# Design review: a nanobody against a mycobacterial beta-lactamase-related protein

The starting design is a 118-residue nanobody (VHH) that lies across the strands of its target and reaches a neighboring loop. The target is a beta-lactamase-related domain-containing protein from Mycobacteriaceae, possibly just one domain of it. All structures and outcomes described here are computed, and no affinity has been measured.

Target sequence: MPGDPTATVWASTFVPAKSPIPGYGQDGYSVAWVDTPDGRLQVLVLGPRPEPGTVGRVVEKTLGDIATVVFEGDPT

Starting design: QVQLVESGGGLVQAGGSLRLSCAASRSSDGIILMGWYRQAPGKQRELVADIFNVGTTIYADSVKGRFTIARDNAKNTAYLQMNSLKPEDTAVYYCNAFDILGERPNLWGQGTQVTVSS

The two are predicted to dock like this:
């Protein structure tokens, strides 16, 4: 069974600079510290900067040609 | 395979200062964050300070105004200047780096003990 990817944002910030990943964050990007059952992680964010307390998931995505784990907020 | 090499730490009296260093073993344009977490016995690891490659800094409230993080991108090295140390700052301090281009993006140092006596 897949594990629970649930994550809650502890803190986040927006970096107003071009990311080094082609095709991702070319006008800026967000980084979040998220709490998971396995501890606190630093992850890139898909979508807008999430506020503290935002619930979502940590999921594997390909950004440019880099596979990494990102935070994605739950749809409302 | 980037490695983090930590130095600094030790025993200091309350009110004293220490400086921690953390060097990445090679240059990477993908190292967007360097910083420190700390863990005291029986407590969860907590963020102390982070610095972005573009210079933006984040500090835990408990250290704001006392600790300063800096980064020398040419040397791939971060520094944590810890002033006005208190006994509650006693912990193992772990250097952390986030390399978004690496196969292992979340990098951790070995940790260094900081002990502040009253």

Numbering runs sequentially along each chain and follows no antibody scheme. The binder's CDR3 covers a largely hydrophobic patch: F98 rests on target Q42, V43 and L44, I100 on target P20, I21 and L44, and L101 on target I66. In CDR1, I32 meets target P20 and Y29. In CDR2, F52 lies over target T13, V15 and V31, and I58 over target T13 and W33, while framework L47 leans on target W10.

Hydrogen bonds center on target W33 and Q42. The binder's D50 bonds to the first, N96 to the second, and framework Y37 to both. Each candidate makes a substitution in the running best, which begins as this design.

Candidate 1. Introduced into this binder, L33R is a predicted setback for binding. The CDR1 leucine only grazes target V31, W33 and Q42, yet with arginine the complex has no reliable pose. A long, charged side chain is probably hard to accommodate beside the valine and tryptophan, where it would have to give up water. The leucine stays.

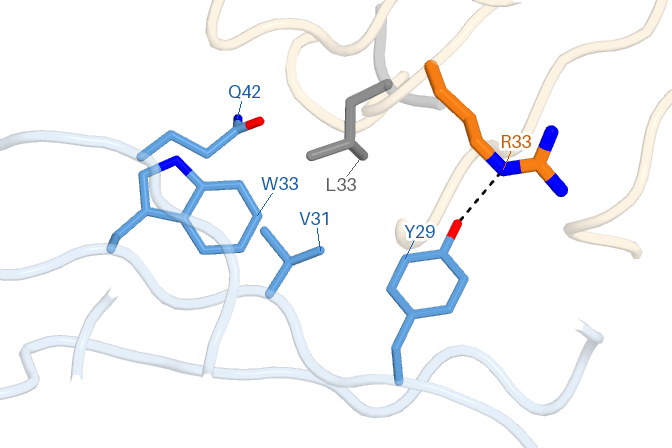
L33R beside target Y29, V31, W33 and Q42, with the old side chain in gray, the new one in orange and the target's residues in blue. Throughout, dashed lines are the polar contacts of just the one model drawn; the description keeps to bonds found in a majority of the models.

Candidate 2. Judged against the running best, the N53Y variant's predicted hold on the target is neither firmer nor looser. The CDR2 asparagine brushes target Y29, and the tyrosine finds no lasting contact. Elsewhere, binder F52 gains packing on target W33, while binder Y37 loses its hydrogen bond to that residue. The added ring seems to have little to rest on, and N53 is retained.

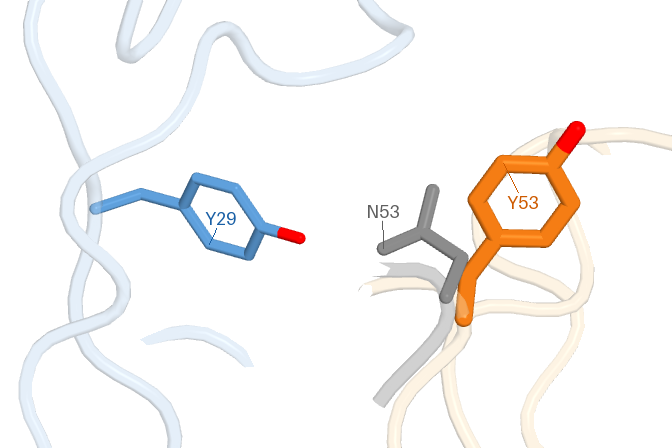
N53Y with target Y29.

Candidate 3. For V54E, predicted binding to the target is steady. Valine and glutamate both skim target V15 and A17 from CDR2. Binder Y37 picks up target R40, F52 picks up target W33, and L101 moves from target I66 to P20. Position 54 is probably exposed enough for a carboxylate to remain in water, at little cost or benefit. The substitution is not carried forward.

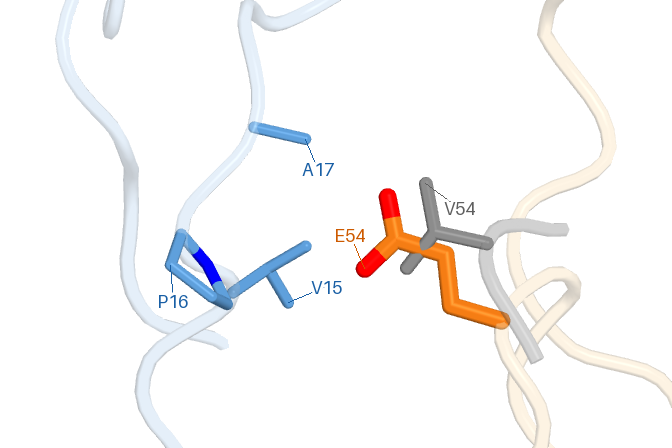
V54E near target V15, P16 and A17.

Candidate 4. Introduced into this binder, G30D is expected to set binding back. The CDR1 glycine has only a glancing contact with target P20, and the aspartate variant cannot be placed confidently on the target. Glycine allows backbone shapes and close approaches that other residues do not, so the cost may come from reshaping the loop or crowding the proline. G30 stays.

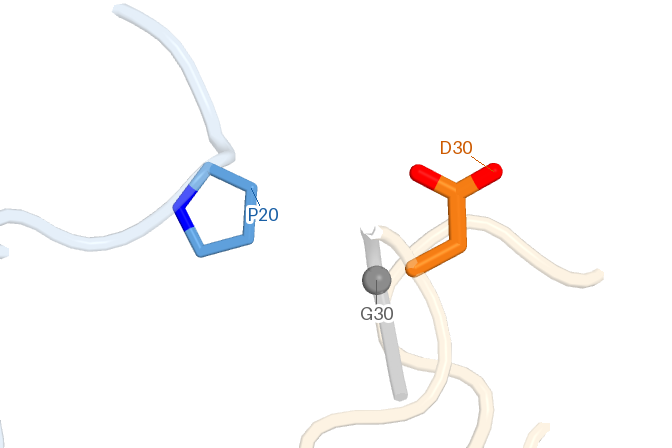
G30D beside target P20.

Candidate 5. Judged against the running best, the I32W variant's modelled hold on the target is looser. Isoleucine fits against target P20 and Y29, whereas tryptophan leaves the complex without a dependable pose. Both are hydrophobic, which suggests that the broad, rigid indole is the wrong size or shape for this part of CDR1. The running best is unchanged.

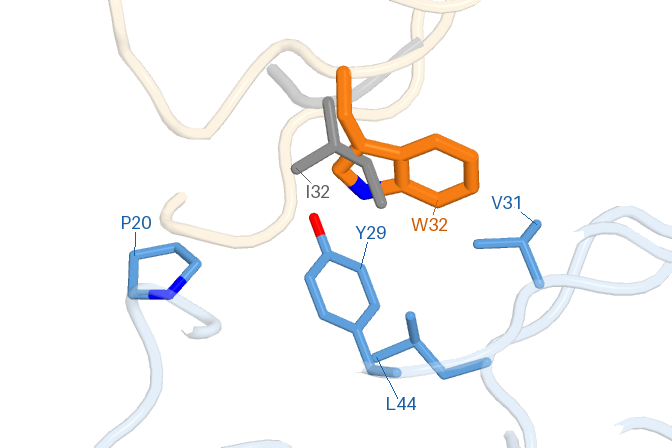
I32W among target P20, Y29, V31 and L44.

Candidate 6. For I58Y, computed binding to the target is about level. The CDR2 isoleucine's contacts with target T13 and W33 disappear, and tyrosine makes no consistent replacement. Binder L33, F52 and V54 gain packing on target Q42, W33 and V15 respectively, while binder Y37 loses its bond to target W33. The neighbors may be compensating, so the contacts at position 58 look replaceable. The isoleucine is kept.

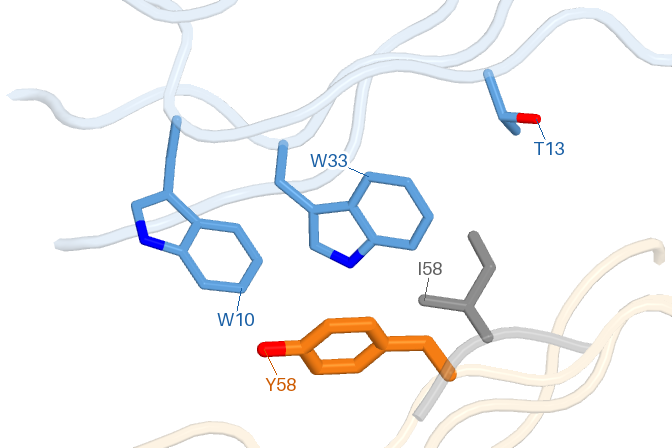
I58Y with target W10, T13 and W33.

Candidate 7. Introduced into this binder, L101K is a neutral change for predicted binding. Lysine preserves the CDR3 leucine's contact with target I66 and adds target P20. Binder F52 also gains target W33, and binder N106 forms a hydrogen bond to target Q42. Lysine's hydrocarbon stem can plausibly stand in for leucine while its charged tip stays in solvent. With no net benefit, L101 remains.

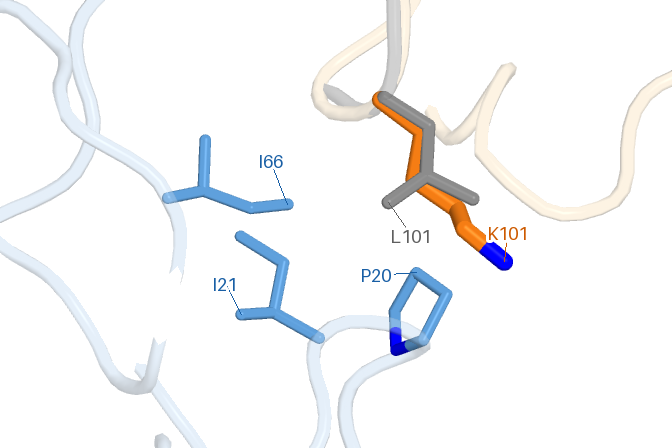
L101K near target P20, I21 and I66.

Candidate 8. Judged against the running best, the I32T variant is predicted to hold the target more loosely. Threonine keeps isoleucine's branching but is smaller and more polar, and the pose that puts this residue against target P20 and Y29 gives way to an uncertain one. Together with I32W, this suggests that the position suits a medium-sized aliphatic side chain, whether for contact or for the shape of CDR1. I32 stays.

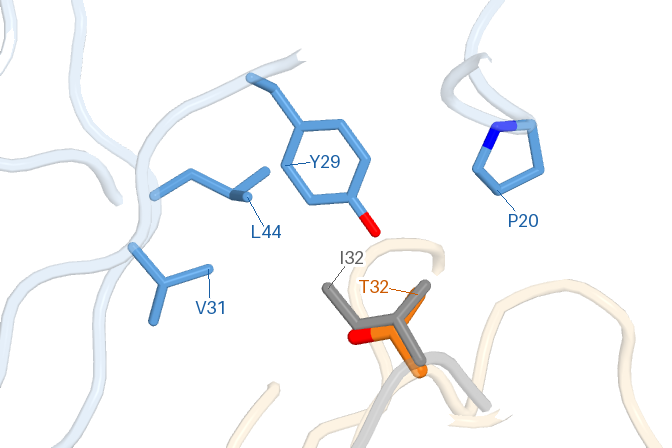
I32T among target P20, Y29, V31 and L44.

Candidate 9. For P105E, binding to the target is expected to be steady. The CDR3 proline has no persistent contact, while glutamate lies against target T68 and hydrogen-bonds to it and to the backbone of target V69. Binder F52 gains target W33, and L101 trades target I66 for P20 and I21. However, binder Y37 loses its bond to target W33, and I58 leaves target T13. These losses, or the cost of taking glutamate out of water, may cancel the new bonds. The proline is retained.

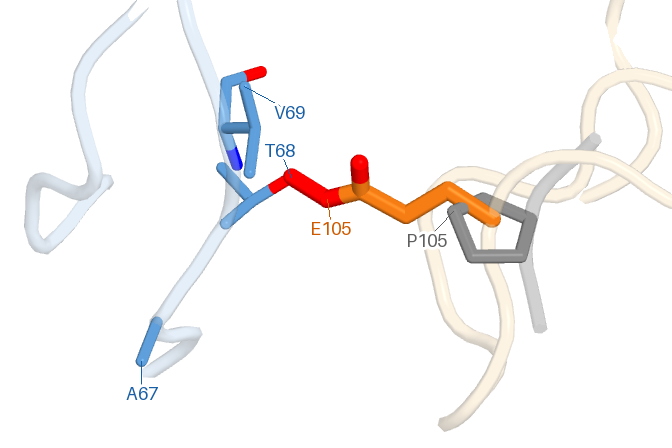
P105E beside target A67, T68 and V69.

Candidate 10. Introduced into this binder, F98I is a setback for modelled binding. The CDR3 phenylalanine spans target Q42, V43 and L44, and with isoleucine no convincing pose emerges. A flat ring can cover a stretch of strand that a shorter, branched side chain probably cannot, so hydrophobic character alone appears insufficient here. F98 remains.

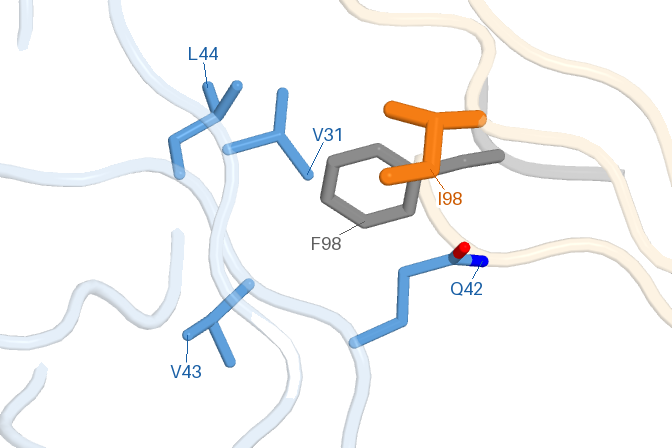
F98I with target V31, Q42, V43 and L44.

Candidate 11. Judged against the running best, the D29N variant's computed hold on the target is much the same. Both side chains make only marginal contact with target P20 from CDR1, and the one change elsewhere is that binder I58 leaves target T13. Asparagine keeps aspartate's size and polarity without its charge, so the charge seems to matter little. The substitution is not adopted.

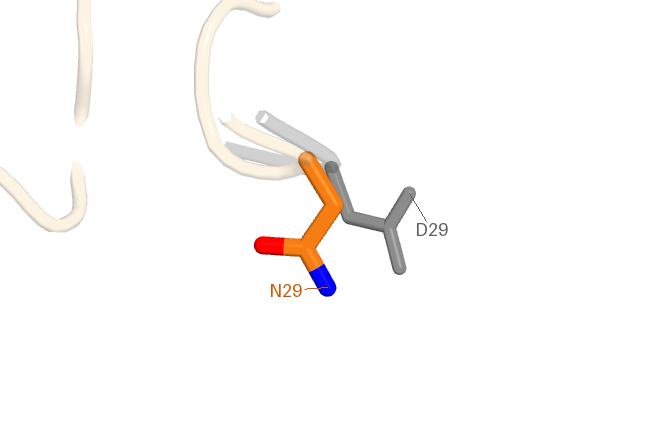
D29N, with no target residue close enough to be drawn.

Candidate 12. For N106H, predicted binding to the target is much higher. The CDR3 asparagine hardly reaches target Q42, whereas histidine packs against target L41 and Q42 and hydrogen-bonds to the Q42 backbone. Binder L33 gains target Q42, Y37 gains target R40, and framework Q44 bonds to the backbone of target P37. Binder Y37 gives up its bond to target W33, and I58 its contact with target T13. A ring that covers the strand, together with a backbone hydrogen bond, plausibly seats this whole side of the nanobody better. N106H becomes the running best.

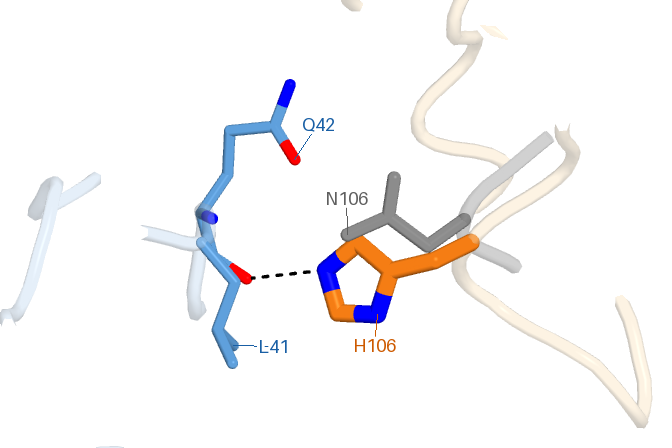
N106H beside target L41 and Q42.

Candidate 13. Introduced into this binder, L33I is predicted to be neutral for binding. In the running best, the CDR1 leucine now rests on target W33 and Q42, and isoleucine keeps only the latter contact. Set beside L33R, the result suggests that a moderate, nonpolar side chain matters more than its exact branching. Leucine is kept.

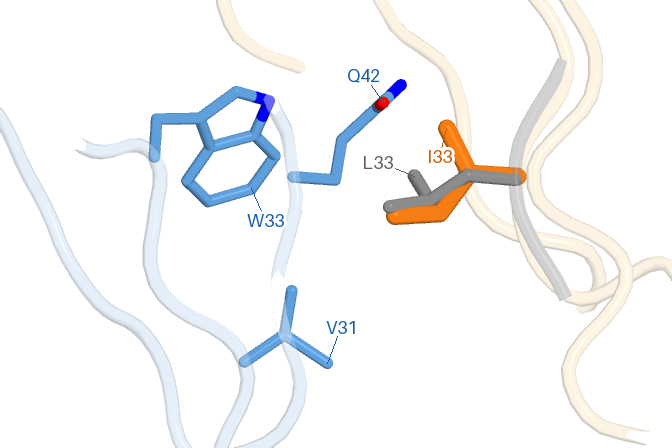
L33I with target V31, W33 and Q42.

Candidate 14. Judged against the running best, the D29F variant's predicted hold on the target is far looser. Phenylalanine turns the aspartate's faint contact with target P20 into real packing. Across the interface, however, binder Q44 loses its bond to the backbone of target P37, and binder L47 comes off target R40. Since asparagine was tolerated earlier, the ring's bulk or hydrophobicity is a likelier cause than the lost charge, perhaps by tilting the nanobody. D29 stays.

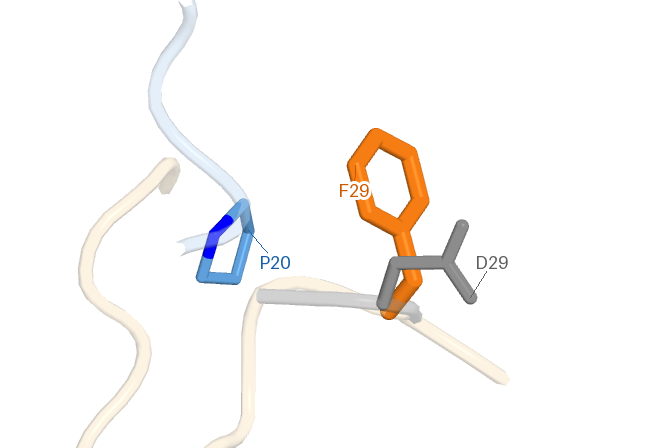
D29F beside target P20.

Candidate 15. For N96S, modelled binding to the target is lower. The CDR3 asparagine hydrogen-bonds to target Q42, while serine scarcely reaches it and no other contact changes. Serine can also form hydrogen bonds, but it is probably too short to do so here. The asparagine is retained.

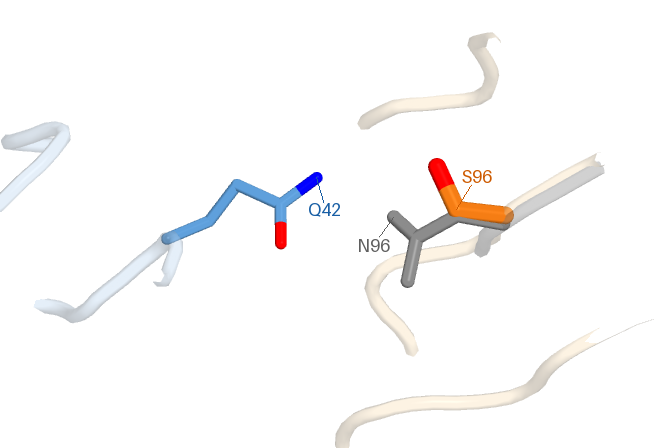
N96S with target Q42.

Candidate 16. Introduced into the binder that now carries H106, G30D is a large predicted setback for binding. Aspartate, like glycine, only skims target P20. Farther away, binder Y37 and L47 both lose target R40, and binder Q44 loses its bond to the backbone of target P37. These losses resemble those of D29F, which suggests that disturbing this part of CDR1 can unseat the framework. Glycine is favored in both backgrounds and stays.

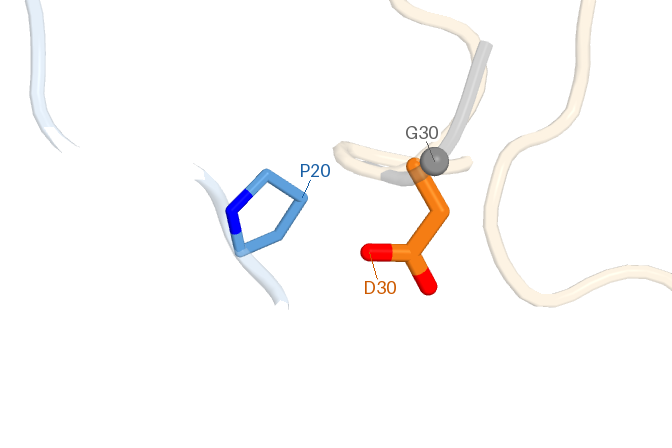
G30D in the H106 background, beside target P20.

Candidate 17. Judged against the running best, the H106Y variant's predicted hold on the target is firmer. Tyrosine keeps histidine's packing on target L41 and Q42, along with the hydrogen bond to the Q42 backbone, and extends to target V69. The adjacent binder P105 also settles onto that valine. The larger ring seems to add nonpolar coverage without sacrificing what histidine provides. H106Y is carried forward into the running best.

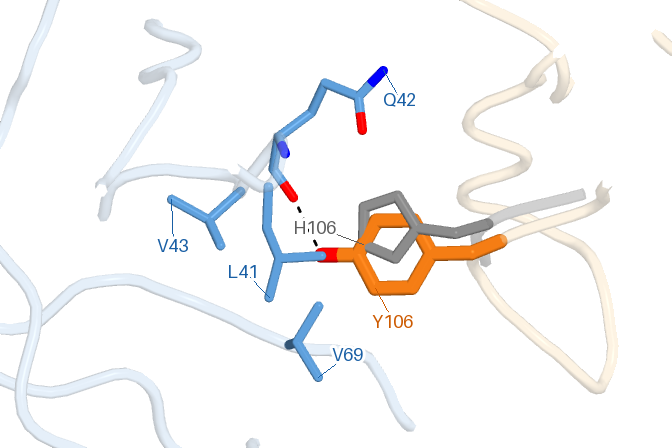
H106Y among target L41, Q42, V43 and V69.

Candidate 18. For F52L, computed binding to the target is higher. The CDR2 phenylalanine presses on target T13, V15, V31 and W33, while leucine only grazes the first three. Binder I32 also loses its packing on target P20 and Y29, and Y106 loses target L41. These contacts do not explain the gain. A smaller side chain might relieve crowding, but that is conjecture. F52L joins Y106 in the running best.

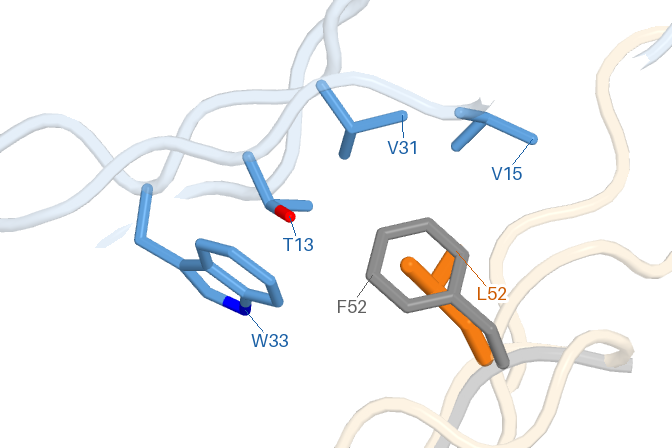
F52L with target T13, V15, V31 and W33.

Candidate 19. Introduced into this binder, D50L is expected to be a severe setback for binding. The CDR2 aspartate lies against target W33 and hydrogen-bonds to both it and target Q42, and with leucine there is no trustworthy pose. A carboxylate can accept bonds from the indole NH and the glutamine amide. Leucine is similar in size but can accept neither, which probably leaves those groups without a partner. D50 stays.

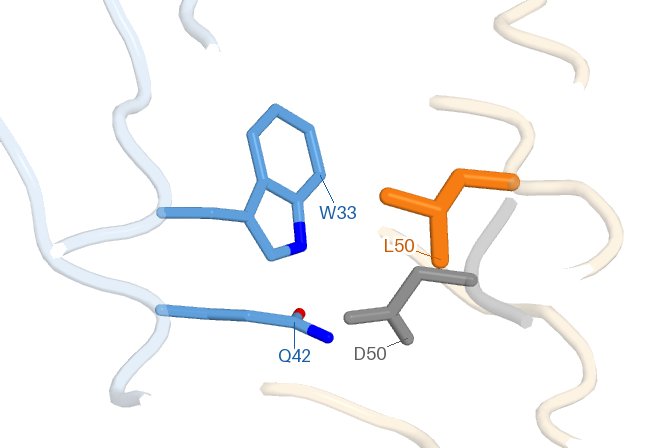
D50L beside target W33 and Q42.

The best design overall is candidate 18, which carries F52L/N106Y relative to the start, with the tyrosine reached by way of histidine. Its predicted binding is far better than that of the starting design, and its interface is modelled with confidence.

Final design: QVQLVESGGGLVQAGGSLRLSCAASRSSDGIILMGWYRQAPGKQRELVADILNVGTTIYADSVKGRFTIARDNAKNTAYLQMNSLKPEDTAVYYCNAFDILGERPYLWGQGTQVTVSS

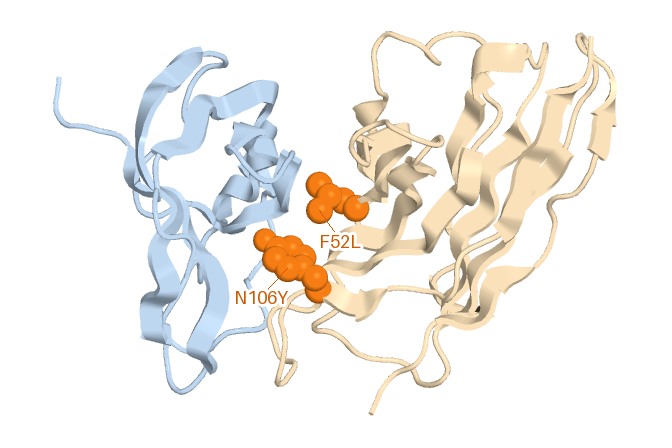
The whole final complex, with the target in pale blue, the binder in pale orange and the side chains that differ from the start as orange spheres.

For this target, the predictions favor a polar center surrounded by well-fitted nonpolar contacts. Target Q42 takes hydrogen bonds from binder Y37, D50 and N96, and D50 also bonds to target W33. Position 50 appears to need an acceptor such as aspartate, and position 96 a polar side chain with asparagine's reach. Rings are favored at binder 98, over target Q42 to L44, and at 106, where tyrosine bonds to the target Q42 backbone and reaches target V69. Binder I100 and L101 cover the target's P20 and I21, while L47 and I58 flank target W33.

The predictions also favor medium-sized aliphatic residues at binder 32 and 33, leucine over phenylalanine at 52, glycine at 30 and a small polar residue at 29. Binder positions 53, 54, 58, 101 and 105 each tolerate the one substitution tried, without benefit. The changes to avoid are added bulk at 29 or 32, threonine at 32, charge at 30 or 33, loss of the ring at 98, and loss of the hydrogen bonds at 50 or 96.